# Mutations in a minibinder against a DUF2247 family protein

The target is a DUF2247 family protein from *Harryflintia acetispora*; the sequence shown may be one domain of it.

Target sequence: MKNSLDILVPYKYVASNILLTWPDIKFGIDNKYLCSDDAITHAVEEMEKKHEYNADLEELAMLFKGEEIEPYLSRLASSTSQDANETEKRWLYLLLKWIYDNKFRLYTAPLEMIEIVYADFDYPEAISNLIRYMPSDGANIGENVLFENWKLYLNTNRKLYLPL

Starting minibinder, 85 residues: SSSSSSSSSSSYSAPMRIFLRLLAELKEKEDEEEESDESEEKRKEKRAELRKLFRELLRVAREGGENAEEKMEEVVEKAEAVVKS

Every structure and every outcome here is a structure-prediction model's output, and none has been tested at the bench.

## R47->L/R51->I

What happens when two arginines on the binder's helix 3 both become hydrophobic, R47 as leucine and R51 as isoleucine?

The double mutant is far inferior by the score, so the starting design remains the running best. In that design, the binder's R47 lies against the target's F64 and R51 against M62, and both form salt bridges with the target's E67. With the mutations, the model no longer places the binder reliably. Removing two positive charges beside an acidic residue probably hurts, though this pair cannot say which change matters more.

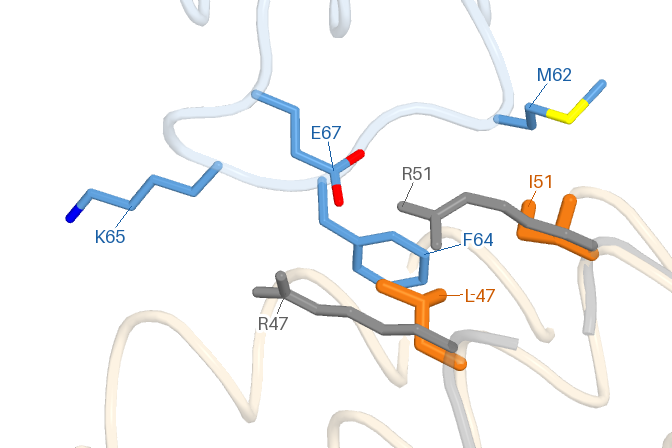
R47->L and R51->I laid onto the earlier design's pose, old side chains gray, new ones orange, and the target's M62, F64, K65 and E67 blue. Throughout, dashed lines are the polar contacts of just the one model drawn; only those that persist from model to model count as bonds in the text.

## S10->N

Does it matter if S10, on the binder's helix 1, becomes the larger, still polar asparagine?

Hardly: the design is level with the running best by the score and is not carried forward. S10 has only a marginal contact with the target's H51, and N10 has no lasting one. Elsewhere, the binder's Y12 loses its contact with the target's M47 while L20 gains one with V44. A position that scarcely meets the target probably has little to offer through a modest polar swap.

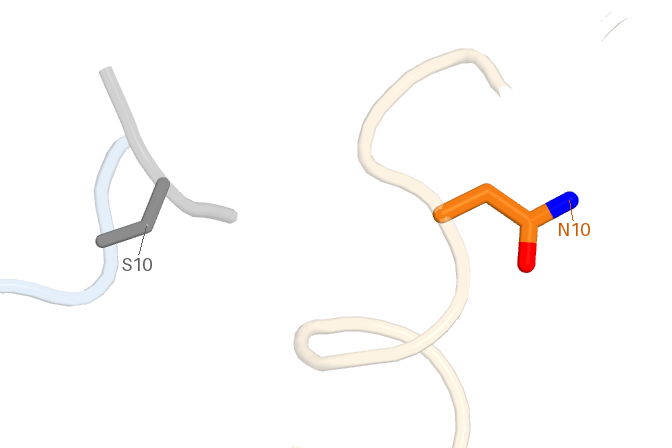
S10->N, with the old binder laid onto the new pose; no target residue is close enough to be drawn.

## L23->V/L58->F

What if helix 2 loses a little bulk, L23 to valine, while helix 3 gains an aromatic ring, L58 to phenylalanine?

This design is inferior by the score, and the running best stays. V23 touches the target's M62 instead of F64. F58 keeps the old contact with the target's E58 and adds M47 and Y53, yet the binder's Y12 loses Y53, K27 loses a hydrogen bond to the backbone of A61, and R55 loses M62. The larger ring may disturb its neighbors, but the two mutations are not separated here.

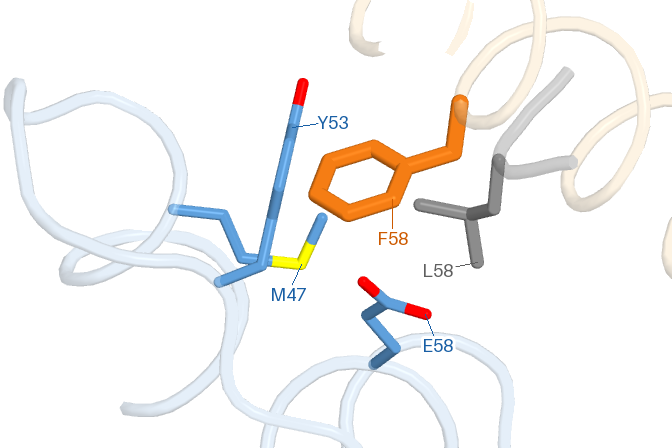
L58->F beside the target's M47, Y53 and E58.

## R47->I

And if R47 on helix 3 changes alone, to isoleucine?

The mutation is expected to reduce affinity, and the starting design is kept. Both side chains rest on the target's F64, but only arginine also forms a salt bridge with E67. The likely reason is that an uncharged side chain suits this charged edge of the target poorly, even when its hydrophobic contact survives.

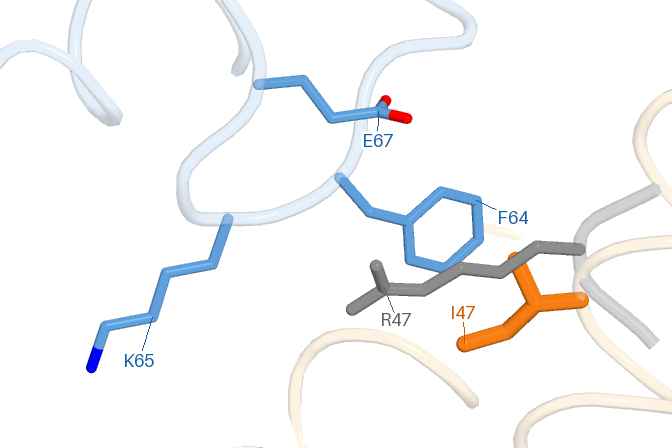
R47->I beside the target's F64, K65 and E67.

## R47->E

Can the same position take glutamate, which reverses the charge?

By the score, it can: the design is about equal to the running best, though it does not replace it. E47 still touches the target's F64, but the salt bridge is gone and a like charge now sits near E67. Three contacts appear elsewhere, from the binder's L20 to V44, L50 to F64 and F54 to A61, while E30 loses F64. Those gains may offset the unfavorable charge, so the salt bridge alone cannot account for what this position tolerates.

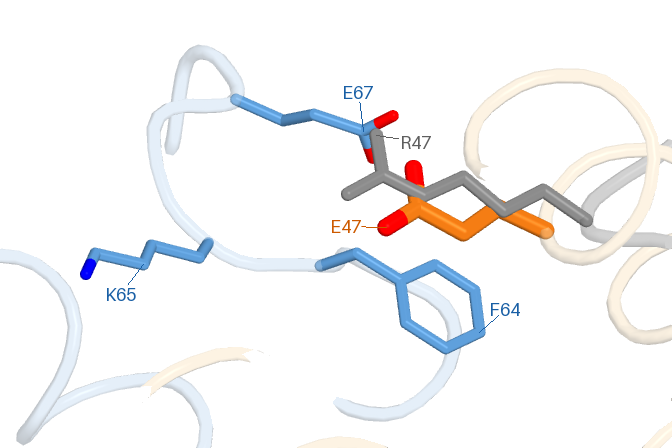
R47->E beside the target's F64, K65 and E67.

## K27->E

What does a charge reversal do on helix 2, where K27 becomes glutamate?

It is superior by the score, and the design with E27 becomes the running best. K27 touches the target's F64 and hydrogen-bonds to the backbone of A61 and L63. E27 keeps F64, adds contact with K65 and hydrogen-bonds to that residue's backbone instead. A negative side chain beside the target's positive K65 is a plausible reason for the gain. It comes despite losses elsewhere: the binder's Y12 gives up M47 and Y53, and E30 gives up F64, while L20 gains V44.

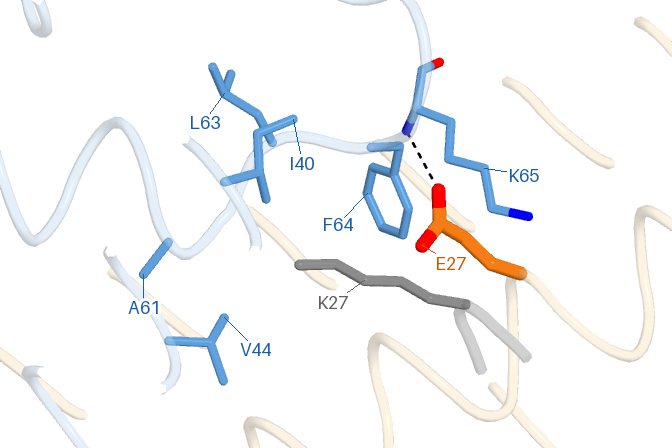
K27->E beside the target's I40, V44, A61, L63, F64 and K65.

## S7->Q/R51->N

With E27 in place, what follows when S7 on helix 1 becomes glutamine and R51 on helix 3 becomes asparagine?

The pair is far inferior by the score, and the E27 design stays. Position 7 has no lasting target contact before or after. R51 touches the target's M62 and F64 and forms a salt bridge with E67; N51 keeps only a hydrogen bond to the backbone of M62. The shorter, uncharged side chain is the likelier culprit, but S7->Q was not tested apart from it.

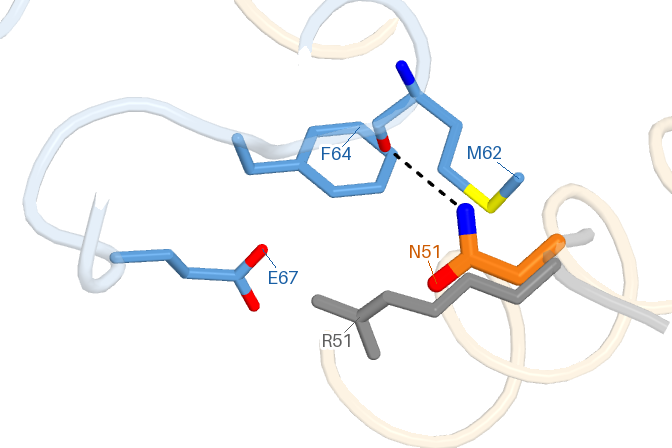
R51->N beside the target's M62, F64 and E67.

## F54->L

Can leucine stand in for the aromatic F54 on helix 3?

The swap is expected to reduce affinity, so F54 is retained. Phenylalanine reaches both M47 and M62 on the target, whereas leucine touches only M62. The smaller side chain probably leaves part of this hydrophobic patch uncovered.

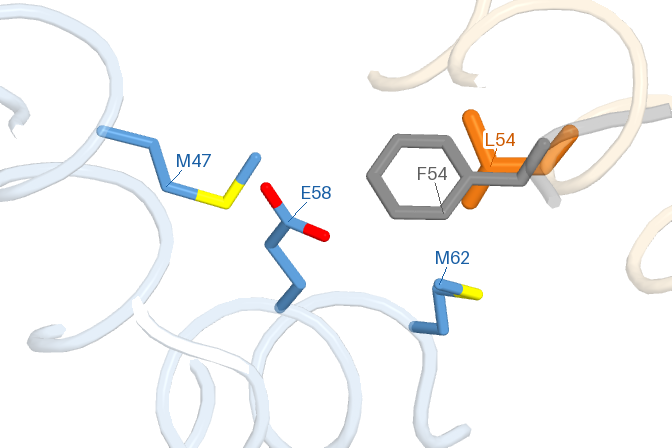
F54->L beside the target's M47, E58 and M62.

## R47->I with E27 in place

Does isoleucine at position 47 fare differently now that helix 2 carries E27?

It does not recover: the design is far inferior by the score, and R47 stays. The arginine's contact with the target's F64 and its salt bridge with E67 have no dependable replacement, because the model no longer settles on a placement. As before, an uncharged side chain seems a poor match for this spot.

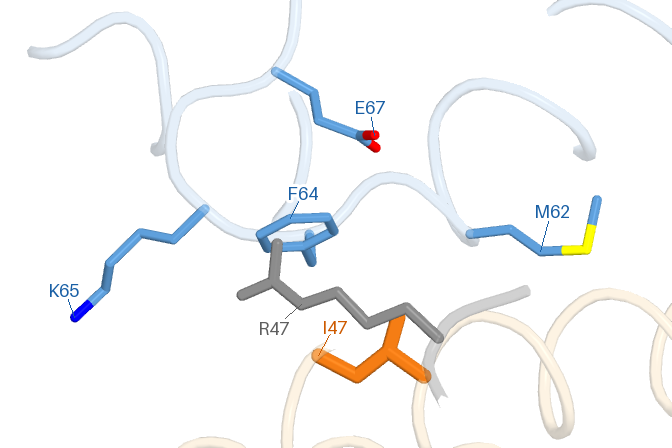
R47->I in the E27 design, beside the target's M62, F64, K65 and E67.

## E30->L

What if E30, one helical turn or so beyond E27 on helix 2, becomes leucine?

The mutation is far inferior by the score and is dropped. Neither side chain at position 30 has a lasting target contact in this background, so the site itself does not explain the drop. The changes lie nearby: the binder's E27 loses its hydrogen bond to the backbone of K65, and R47 loses its salt bridge with E67. Replacing a charge with a hydrophobic side chain may unsettle this region indirectly.

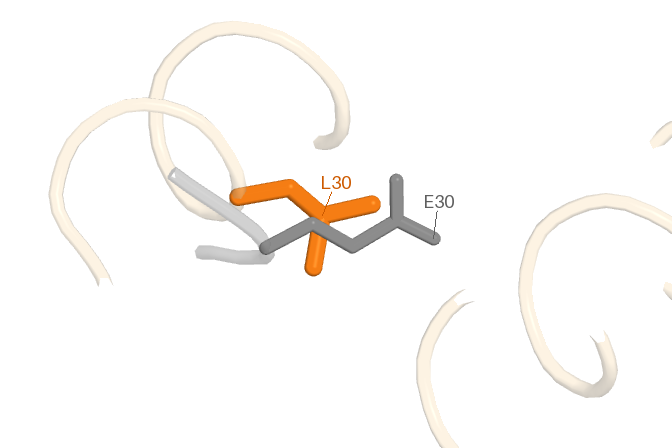
E30->L, with no target residue close enough to be drawn.

## R47->N/R51->K

How does helix 3 respond when R47 becomes asparagine and R51 becomes lysine?

Together they are inferior by the score, and the running best is unchanged. N47 still touches the target's F64 but lacks the salt bridge with E67. K51 keeps everything R51 had: M62, F64 and the salt bridge with E67. The binder's L50 gains F64 as L26 loses it. The contacts point toward the uncharged N47 as the weak spot, but the pair alone does not prove it.

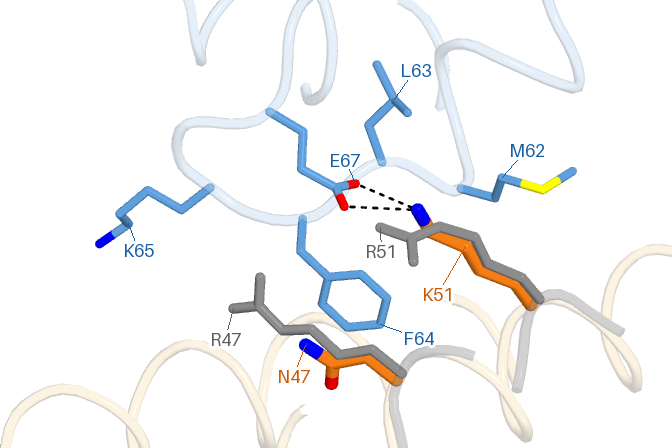
R47->N and R51->K beside the target's M62, L63, F64, K65 and E67.

## L58->Y

What does a tyrosine do at position 58 of helix 3?

It is far inferior by the score, and L58 is kept. That may surprise, since Y58 makes more contacts: leucine touches only the target's E58, while tyrosine adds M47 and Y53 and a hydrogen bond to the backbone of E52. But the binder's whole pose shifts. The bulkier ring probably cannot fit without that movement, so local gains need not mean a better interface.

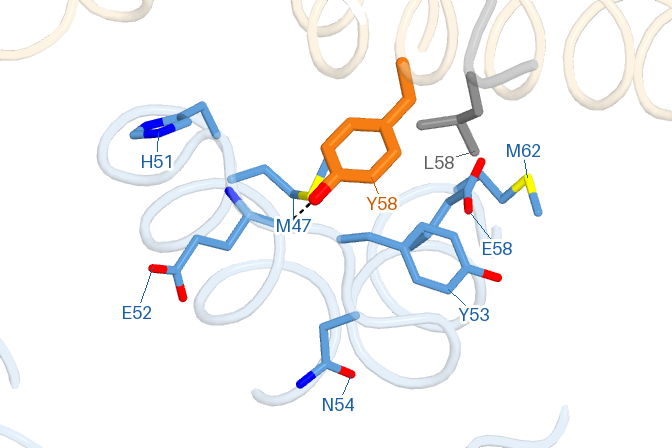
L58->Y beside the target's M47, H51, E52, Y53, N54, E58 and M62.

## R47->M

Would methionine, long and flexible but uncharged, serve at position 47?

By the score it is far inferior, and the arginine stays. R47's contact with the target's F64 and salt bridge with E67 give way to a placement the model cannot fix with confidence. Length without charge does not seem to be enough here.

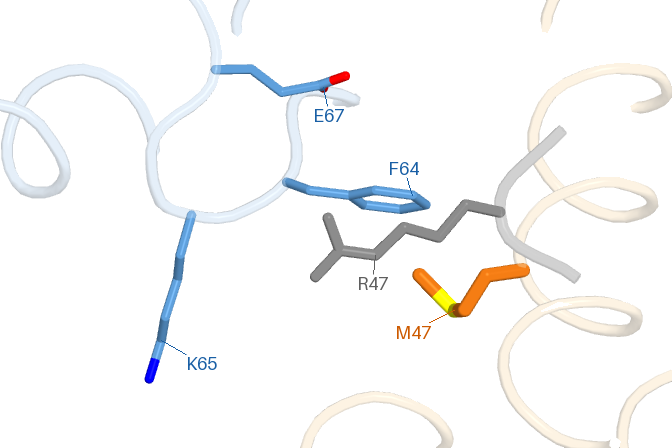
R47->M beside the target's F64, K65 and E67.

## R51->K

What if R51->K is made by itself, with R47 left alone?

This design is superior by the score and becomes the new running best. K51 retains the arginine's contacts with the target's M62 and F64 and its salt bridge with E67, while the binder's L23 gains M62. The positive charge is preserved, which explains why lysine is tolerated better than why it is preferred. The result also clarifies the earlier pair: adding N47 to K51 turns a predicted gain into a loss.

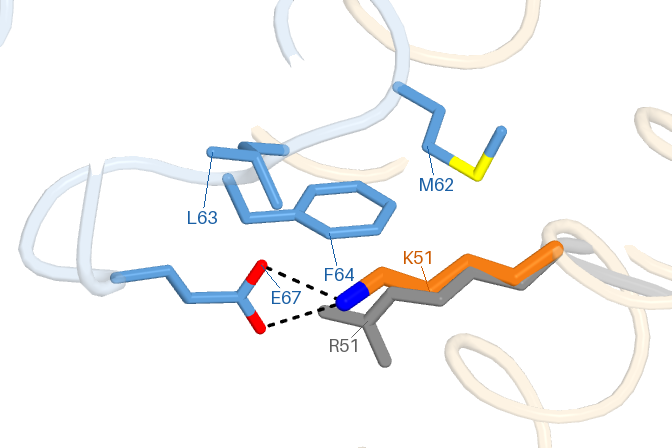
R51->K beside the target's M62, L63, F64 and E67.

## M16->L/K84->R

On top of E27 and K51, what do M16->L on helix 2 and K84->R on helix 4 bring?

The pair is expected to enhance affinity, and both mutations are carried forward. L16 touches the target's M47, just as M16 does, and position 84 has no lasting target contact with either residue. The binder's R17 even loses its contact with E48. The listed contacts therefore do not explain the gain, and neither mutation can claim it alone.

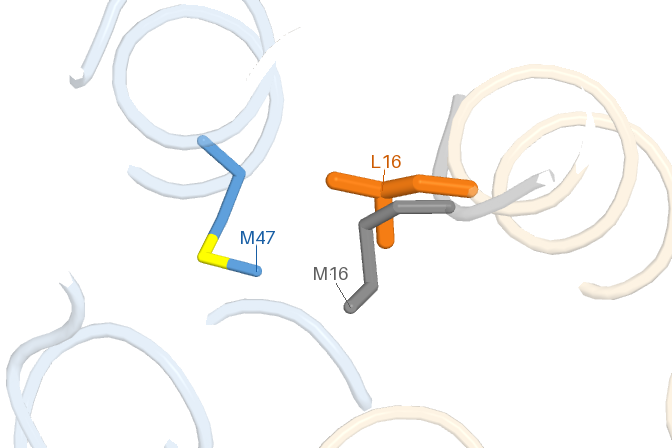
M16->L beside the target's M47.

## R47->I with E27, K51 and L16 in place

Can the improved background accommodate isoleucine at position 47?

No: the design is again far inferior by the score, and R47 remains. I47 does hold on to the target's F64, but the salt bridge with E67 disappears. The binder's E27 also loses its hydrogen bond to the backbone of K65, and K51 loses F64. Once more, hydrophobic contact appears not to compensate for a missing charge.

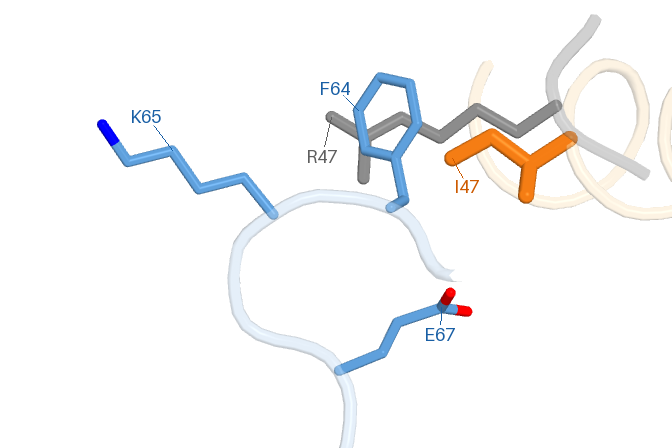
R47->I in the later background, beside the target's F64, K65 and E67.

## R17->N

And what if R17, on helix 2, becomes asparagine?

The design is on a par with the running best by the score and does not displace it. R17 only grazes the target's E48, while N17 makes a steadier contact. Giving up a positive charge near an acidic residue may cancel that small benefit.

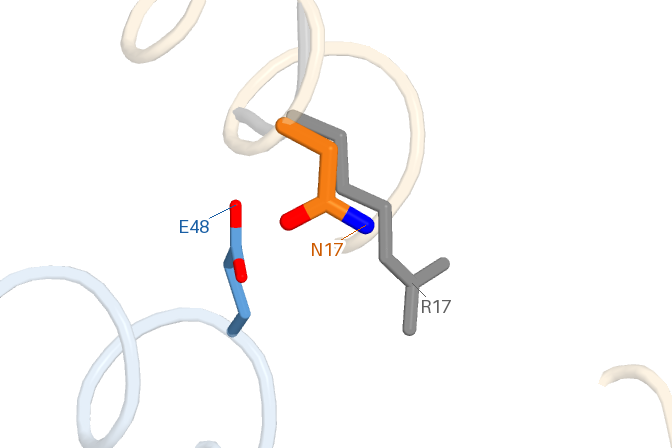
R17->N beside the target's E48.

## The overall best

Which design leads after all this? It is the one carrying K27->E, R51->K, M16->L and K84->R, far superior to the starting design by the score, with an interface predicted confidently.

Final sequence: SSSSSSSSSSSYSAPLRIFLRLLAELEEKEDEEEESDESEEKRKEKRAELKKLFRELLRVAREGGENAEEKMEEVVEKAEAVVRS

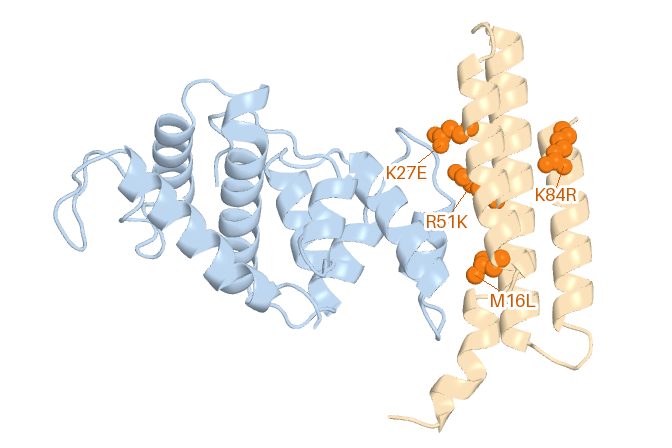
The whole final complex, target pale blue and binder pale orange, with the side chains that differ from the start as orange spheres.

## What does this target want from a binder?

The predictions favor two helices sharing the work. On the binder's helix 2, L16, L20, L23 and L26 offer hydrophobic side chains to the target's M47, V44, M62 and F64. Among them, E27 supplies a negative charge beside K65, the clearest single gain on this helix.

On helix 3, position 51 favors a positive charge facing the target's E67, with lysine ahead of arginine; the uncharged replacements fail, though only in pairs. Position 47 favors arginine. Isoleucine and methionine fail there alone, and asparagine fails alongside K51. Glutamate holds level in the starting design, so a charged side chain seems to matter, but a positive one is not strictly required.

Position 54 favors a full aromatic ring over leucine. Position 58 favors leucine: tyrosine fails alone, and phenylalanine fails in a pair. Nearby, R55 and R62 form salt bridges with the target's E59 and E58, though neither was varied.

What the predictions advise against is trading charge for grease around the target's F64 and E67, adding bulk at position 58, or judging a mutation by its own new contacts alone. E30->L does harm without touching the target, and L58->Y gains contacts yet loses ground.